# Shaping a minibinder for a cyanobacterial ubiquinone biosynthesis protein

An arginine stands out on the surface we are looking at, a positive charge beside a largely helical patch of leucines, isoleucines and alanines. It belongs to our target, a ubiquinone biosynthesis protein from Cyanophyceae, and we approach it with a 90-residue minibinder.

The target sequence, which may cover just one domain: MQKGNLGFILKMAQTINPQIYPGRELSINLEELRQLPEGTLGRELAYFFDENGFEPLNSGDWIQRTHDIWHVLTGLSPSKDDEFILQAFTRSQVFRPSSAILVLAGLLTHKCNLQEIIKVIRSGKMAKKLIDWDVESDWATPLTEVREKLGVIPLNQKLEAMNDE

The starting binder: DDLLDEILDDVKRFLEENYDPDDPEGEVRKFKYVVNFLFEDIGNSDRKKKLRNEFFKKVNKMKDNFDLEKAFEAFRKLVKKVYKDDDDDD

Predicted structure:
């Protein structure tokens, strides 16, 4: 996600999307997460925030509040190219017009390719609904176990790992 | 291609579910918002600006008789034309 577009994208999402669990709060204590063992969901999330200089979102619906956790689950970086892929994953999980519009922009700029988007959408349709997942119960759970429980294939290694057979 | 049409159908569904038949000028503004977002994110080439302006002319001609189905099908054609013709946008 480009830094210059963050406020605009958040405003668009709040304006046009059906709001998913808008009153549900997410408590992220970075100091506590940093103390978790390496490879756990919470530790990997803390690493994601620290590596990129990000802070947890405190506004928007549940999907916006958990957006960075979706990055960790899928293994997608915060780069613009990977953000288009994550938006395709999100679109496959829930009706989210802002995600559809962003994927369309990515296809029109050739920043993502159609075959990858097809694979991502299939992966998201096969995964369990992340909006119903109790993320806070799994901070200390190894990320590999969380992914297996939810049926999420890591997309940063997706094409090479799934094709390395 | 089928995926591009599926993504466009999500945008169409958003417009249909939020359509106000008593505010056709508002519906035109909604279309313009989406189109401007897409063209601003994908660059400002003179060719893309011309395509956008031609689309807006079509939508503006509908003003008092705005027809979401016709407007969206014109938008679908615009998107597909931009997608196919984007080889000059190095």
């Amino acid at each position: 996600m480009q830094k210059g577009n963050l406020g605009f994208i958040l405003k668009m999402a709040q304006t046009i999307n059906p709001q998913i669990y808008p009153g549900r709060e997410l408590s992220i204590n970075l100091e506590e997460l940093r103390q978790l063992p390496e490879g756990t969901l919470g530790r990997e999330l803390a690493y994601f925030f620290d590596e990129n200089g990000f802070e947890p979102l405190n506004s928007g619906d549940w999907i916006q509040r958990t957006h960075d956790i979706w990055h960790v689950l899928t293994g997608l970086s915060p780069s613009k190219d990977d953000e288009f892929i994550l938006q395709a994953f999100t679109r496959s999980q829930v009706f989210r017009p802002s995600s559809a519009i962003l994927v369309l922009a990515g296809l029109l700029t050739h920043k993502c390719n159609l075959q990858e988007i097809i694979k991502v959408i299939r992966s998201g349709k096969m995964a369990k609904k992340l909006i119903d997942w109790d993320v806070e119960s799994d901070w200390a759970t190894p990320l590999t176990e969380v992914r297996e429980k939810l049926g999420v294939i890591p997309l940063n290694q997706k094409l090479e790992a799934m094709n390395d057979e | 291609d089928d995926l591009l049409d599926e993504i466009l159908d999500d945008v169409k569904r958003f417009l249909e579910e939020n359509y106000d038949p008593d505010d056709p000028e508002g519906e035109v503004r909604k279309f313009k918002y989406v189109v401007n977002f897409l063209f601003e994110d994908i660059g400002n080439s003179d060719r893309k600006k011309k395509l956008r302006n031609e689309f807006f002319k079509k939508v503006n001609k509908m003003k008092d008789n705005f027809d979401l189905e016709k407007a969206f099908e014109a938008f679908r054609k615009l998107v597909k034309k931009v997608y196919k013709d984007d080889d000059d946008d190095d």

All structures and binding outcomes here come from computation, not from experiment. Each step changes the baseline, meaning the best design so far, and is judged against it.

## 1. F14L

We begin in the binder's first helix, where F14 rests against the target's I16 and P97, and make the change F14L. The result is a poorer predicted binder, so phenylalanine stays. The variant cannot be placed reliably on the target, but leucine plausibly lacks the broad face that a ring offers to proline.

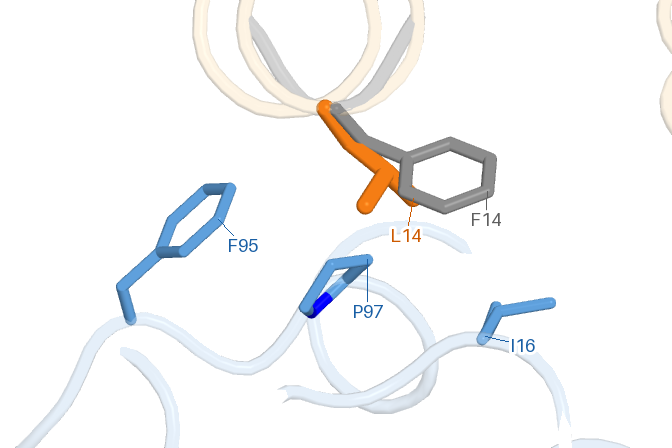
F14L, with the variant laid onto the earlier pose, shows the old side chain in gray, the new in orange and target I16, F95 and P97 in blue. Dashes in these pictures mark polar contacts in a single prediction; some don't hold up in repeat predictions, and the text doesn't count them.

## 2. R13E

Next door, binder R13 lies against target F95, and R13E reverses its charge. This is expected to reduce affinity, and we keep arginine. No dependable pose emerges. Arginine can interact favorably with an aromatic face, which a negative glutamate would probably fail to do.

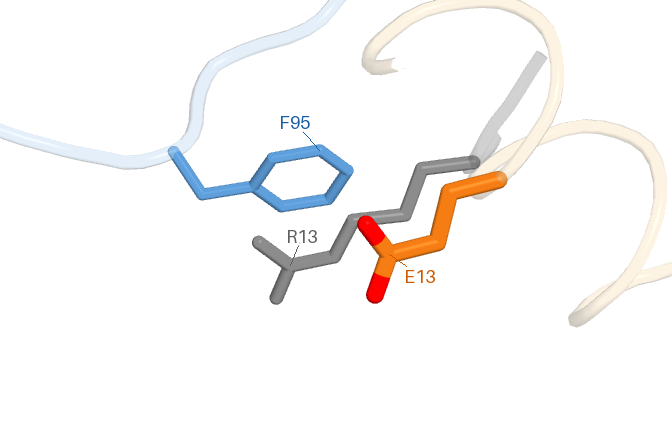
R13E is shown beside target F95.

## 3. I7L

Binder I7 touches the target's A100 and L104. With I7L we see a large predicted gain, and this becomes the baseline.

Leucine keeps those partners and adds target R91 and V103. Binder E6 gains a salt bridge to R91 and V11 meets target I101, while D1 leaves L114. Leucine branches farther from the backbone than isoleucine, which probably suits both this hollow and the helix.

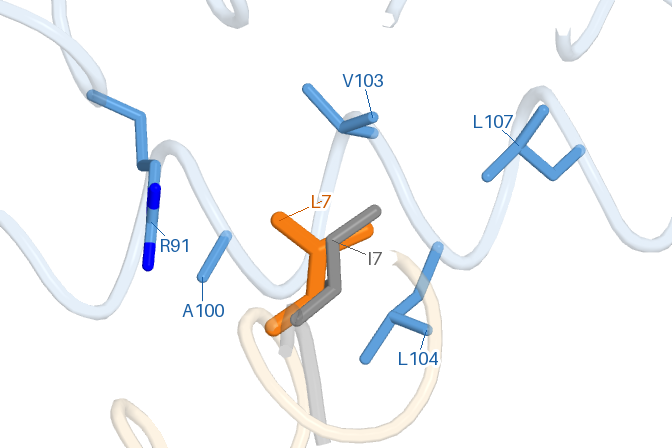
I7L is shown with target R91, A100, V103, L104 and L107.

## 4. D41F

In the binder's second helix, D41 only grazes target T109. After D41F, the modelled interaction gets stronger, and we carry the change forward.

The ring reaches target I9, L102 and A105, and binder D1 returns to L114. The likely benefit is that a hydrophobic side chain now covers nonpolar surface that a carboxylate could not use.

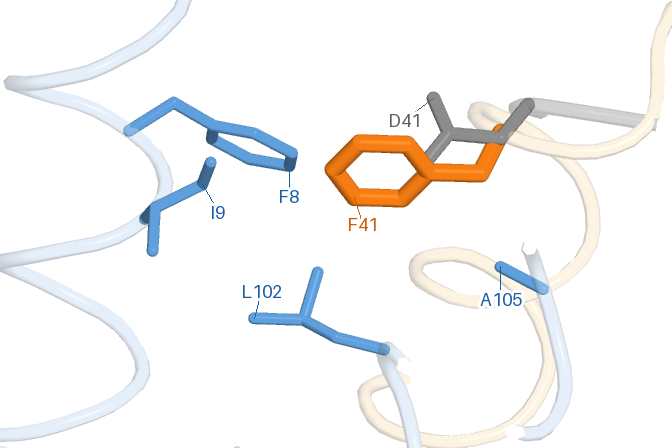
D41F is shown with target F8, I9, L102 and A105.

## 5. F31L and I42F

Binder F31 has no lasting contact with the target, whereas I42 meets its A105, L108 and T109. Combining F31L and I42F gives a better predicted binder, and both enter the baseline.

L31 still makes no regular contact, and F42 keeps L108 and T109 but leaves A105. Elsewhere, binder L3, V34 and F37 pick up target I118, I101 and I9, respectively, while D10, V11 and L38 lose F95, I101 and L108. The helices may settle differently, but we cannot credit either change alone.

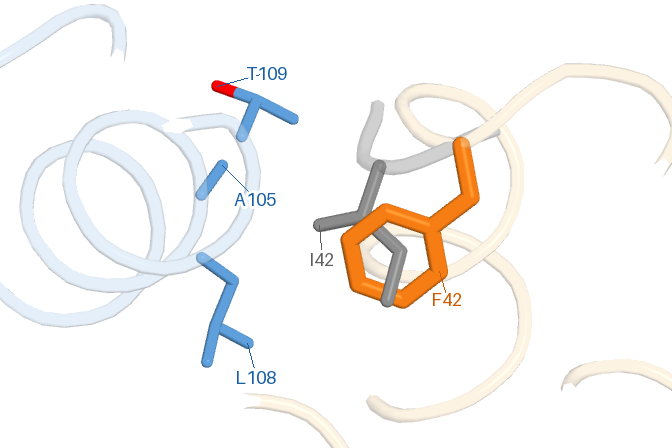
I42F is shown with target A105, L108 and T109.

## 6. E6L and D10Y

Binder E6 and D10 both form salt bridges to target R91. E6 also makes a backbone hydrogen bond with it, and D10 touches A100. We try E6L with D10Y. The predicted loss is large, and the baseline stands.

There is no trustworthy pose to inspect. Removing both acidic partners of R91 is a likely cause, though their shares cannot be separated.

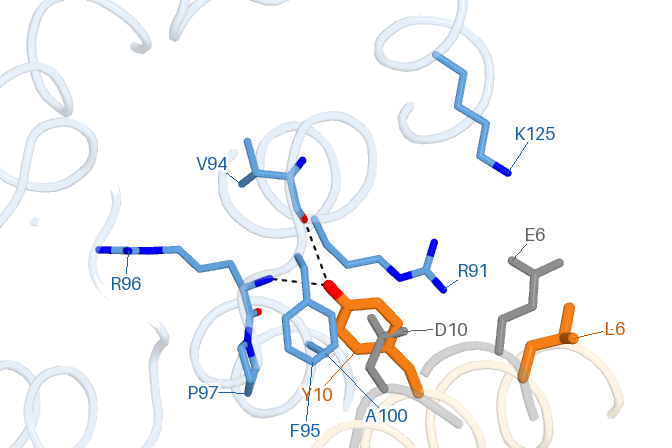
E6L and D10Y are shown with nearby target residues, including R91, F95 and A100.

## 7. L3F and E40Q

Binder L3 nestles among target L107, L114, I117 and I118, while E40 just brushes target F8. With L3F and E40Q, predicted binding is essentially unchanged, and neither is kept.

F3 trades L107 for I121, and Q40 settles against F8. This patch seems to accept either hydrophobic shape at position 3, although opposing effects of the changes could cancel.

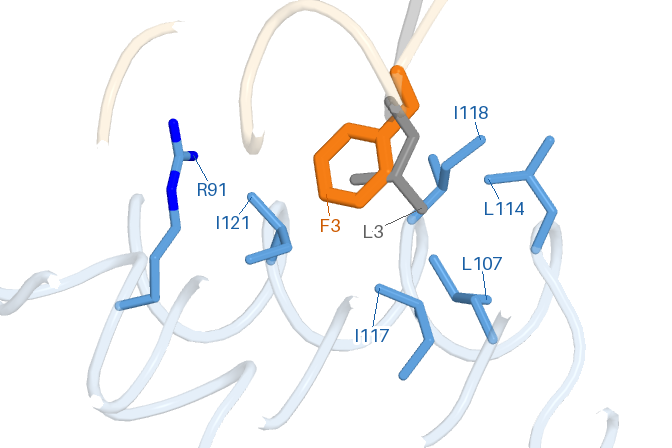
L3F is shown with target residues including L107, L114, I117, I118 and I121.

## 8. D90N

The binder's last residue, D90, sits in a loop without a persistent target partner. D90N leaves expected affinity about where it was, so the baseline stays. Asparagine finds no partner either, which probably explains the indifference, although binder D10 regains target F95.

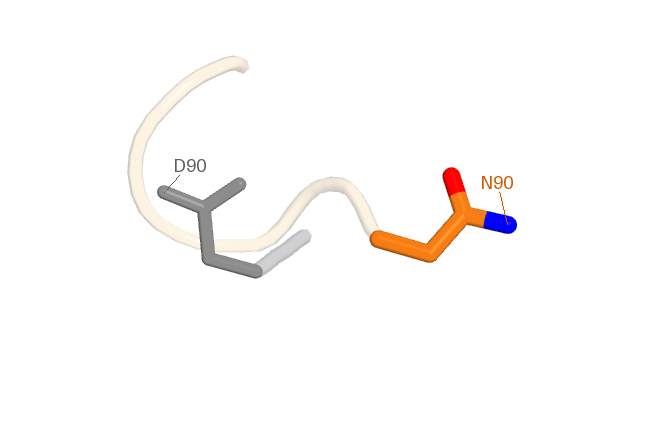
D90N is shown with the old binder laid onto the new pose and no target residue close enough to draw.

## 9. L8F and Y83W

Binder L8 skims target L104, and Y83, in the fourth helix, leans on target L107 and L108. The variant with L8F and Y83W is expected to be a much weaker binder, and we discard it.

Binder F8 makes no stable contact, and W83 keeps only L108. Binder L38 and D86 lose target L104 and H110, though F41 gains L102. Extra bulk may disturb the fit, but either change could be responsible.

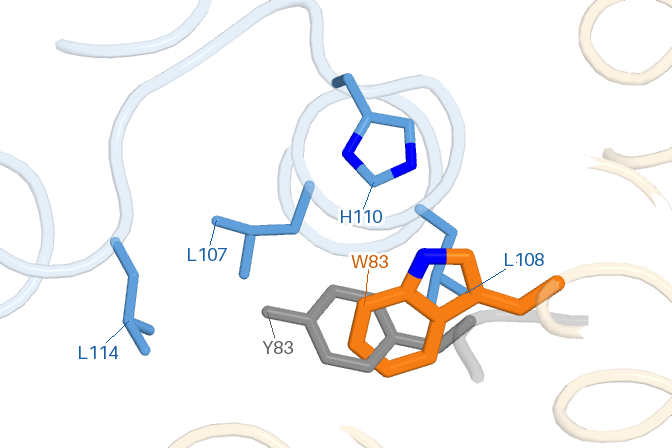
Y83W is shown with target L107, L108, H110 and L114.

## 10. D10N

We return to binder D10, which pairs with target R91 and touches A100. D10N removes the charge while nearly preserving the shape. The modelled interaction gets much weaker, so aspartate remains.

N10 still touches A100, but its salt bridge is gone. Binder E6 also loses its backbone hydrogen bond to R91, and L3 loses I118. Such a conservative swap points to the charge itself as important.

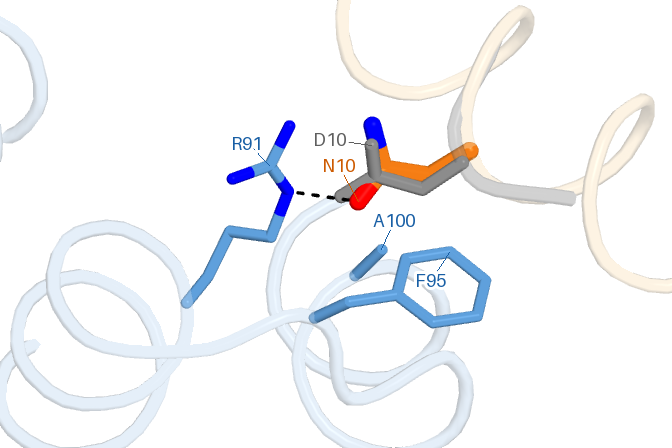
D10N is shown with target R91, F95 and A100.

## 11. D10P

D10P puts proline in place of that same partner of target R91 and A100. This is expected to reduce affinity sharply, and it is dropped.

Proline touches both residues but cannot form a salt bridge. Binder L7 loses R91 and A100, while E6 gains a salt bridge to target K125. The missing charge is again a likely cause, perhaps compounded by proline distorting the helix.

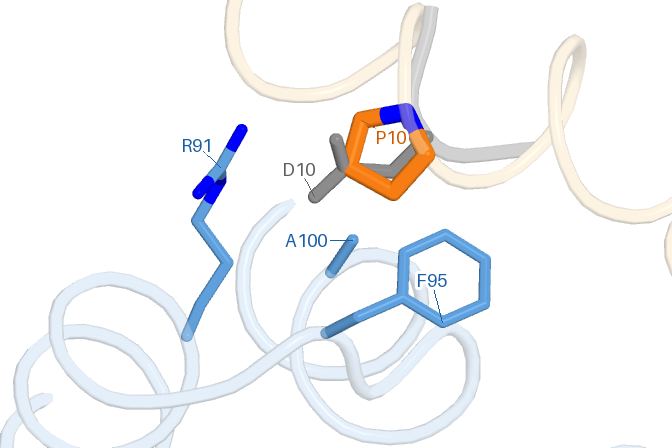
D10P is shown with target R91, F95 and A100.

## 12. D10W and F14S

Now we combine D10W, at the contact with target R91 and A100, and F14S, at the contact with I16 and P97. We get a far poorer predicted binder and retain the baseline.

Its position on the target is uncertain. Both the lost charge and the lost ring could contribute, in keeping with the earlier single changes.

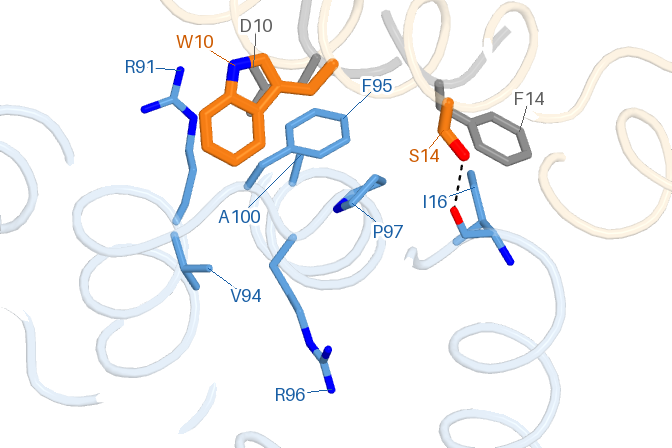
D10W and F14S are shown with target residues including I16, R91, P97 and A100.

## 13. D86S

Binder D86 rests against target H110. D86S brings no clear predicted gain or loss and is not adopted. Serine instead hydrogen-bonds to the backbone of target L108, so one modest contact may simply replace another.

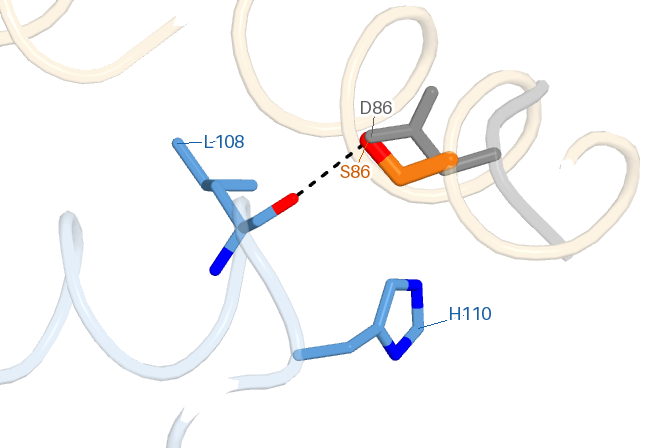
D86S is shown with target L108 and H110.

## 14. Y83L

Y83L alters the binder tyrosine that spans target L107 and L108. The outcome is a predicted loss, so tyrosine stays.

Leucine holds only L108, and binder V79 loses that residue, while E6 gains a salt bridge to target K125. The larger tryptophan also missed L107, suggesting that shape matters here more than size alone.

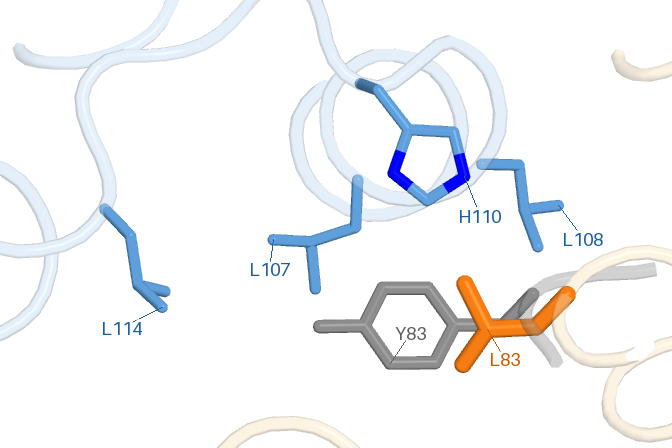
Y83L is shown with target L107, L108, H110 and L114.

## 15. F37K

Binder F37 sits among target F8, I9, M12, I101 and L102. With F37K, the modelled interaction is about as strong as before, and the baseline holds.

Lysine keeps F8 and M12, presumably through its hydrocarbon stem. Binder F41 gains target F84 and L102, and L38 trades I101 for L108, while L3 and Y33 lose I118 and M12. Neighbors may be compensating for the missing ring.

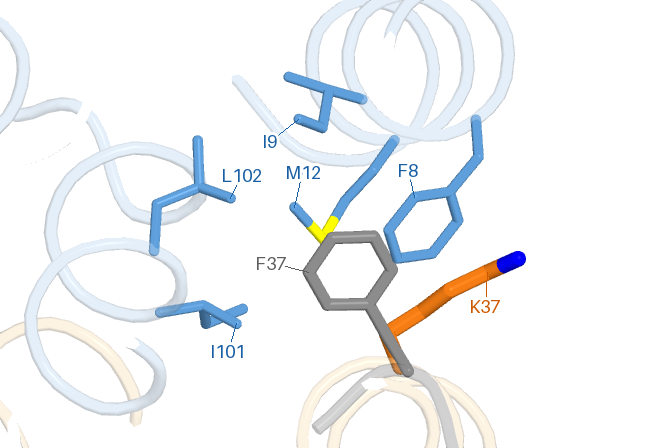
F37K is shown with target F8, I9, M12, I101 and L102.

## 16. F37K and N44K

We pair F37K, in that same hydrophobic cluster, with N44K, at a binder loop residue that has no regular target contact. Expected affinity is comparable to the baseline's, and neither change is kept.

K37 again holds target F8 and M12, binder L38 and F41 make the same gains, and Y33 loses M12. K44 finds no partner and appears to add little.

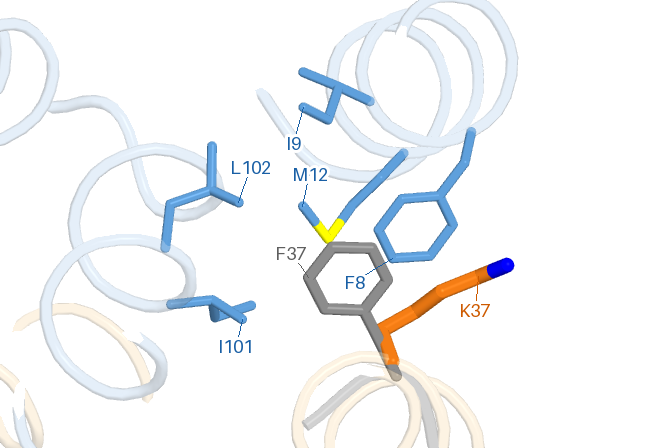
F37K, from the variant also carrying N44K, is shown with target F8, I9, M12, I101 and L102.

## 17. L38F and Y83F

Binder L38 fits against target I101, L104 and A105, and Y83 against L107 and L108. Making L38F and Y83F produces a large predicted loss, and both are rejected.

Without a reliable pose, the cause stays open. A ring may crowd position 38, or the tyrosine hydroxyl may matter.

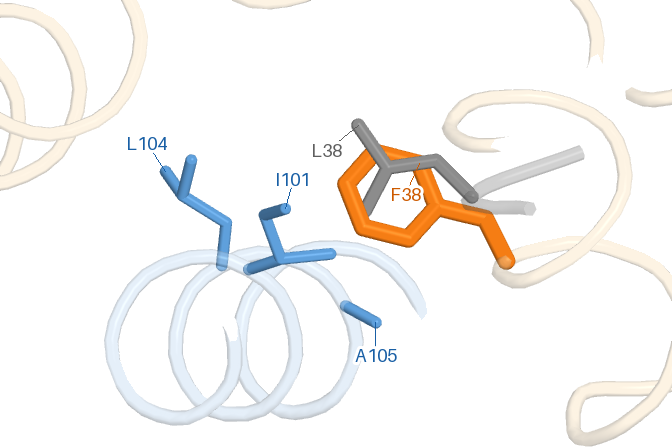
L38F is shown with target I101, L104 and A105.

## What this target wants

The best design is the baseline from step 5, carrying I7L, F31L, D41F and I42F. It is a far better predicted binder than the start, and its interface is modelled with confidence.

Its sequence: DDLLDELLDDVKRFLEENYDPDDPEGEVRKLKYVVNFLFEFFGNSDRKKKLRNEFFKKVNKMKDNFDLEKAFEAFRKLVKKVYKDDDDDD

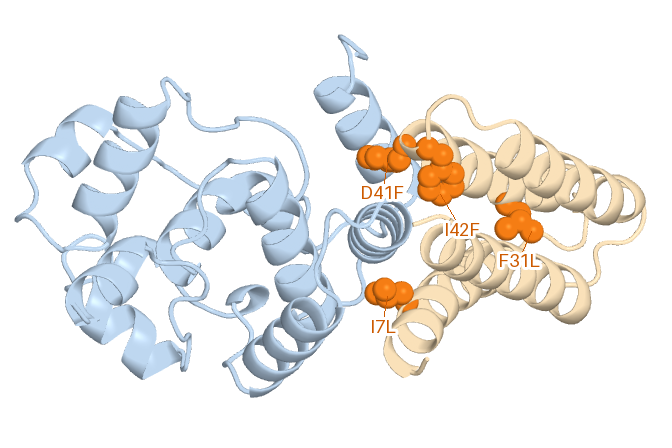
The final complex shows the target in pale blue, the binder in pale orange and the side chains that differ from the start as orange spheres.

The predictions favor broad hydrophobic coverage with a charged anchor. On the binder's first helix, that means aspartate at 10 facing target R91, accompanied by E6, and leucine at 7 against A100, V103 and L104. They also favor arginine at 13 by target F95 and phenylalanine at 14 by I16 and P97.

Farther along, they favor phenylalanine at 41 near target A105 and tyrosine at 83 across L107 and L108. Binder L31 and F42 are supported only as a pair, and L38 is worth retaining, though it was never changed alone. Positions 3, 37, 40, 44, 86 and 90 appear tolerant of the changes tried.

Above all, the predictions argue against removing the charge at binder position 10. They also discourage reversing the charge at 13, or replacing the ring at 14 or 83 with leucine.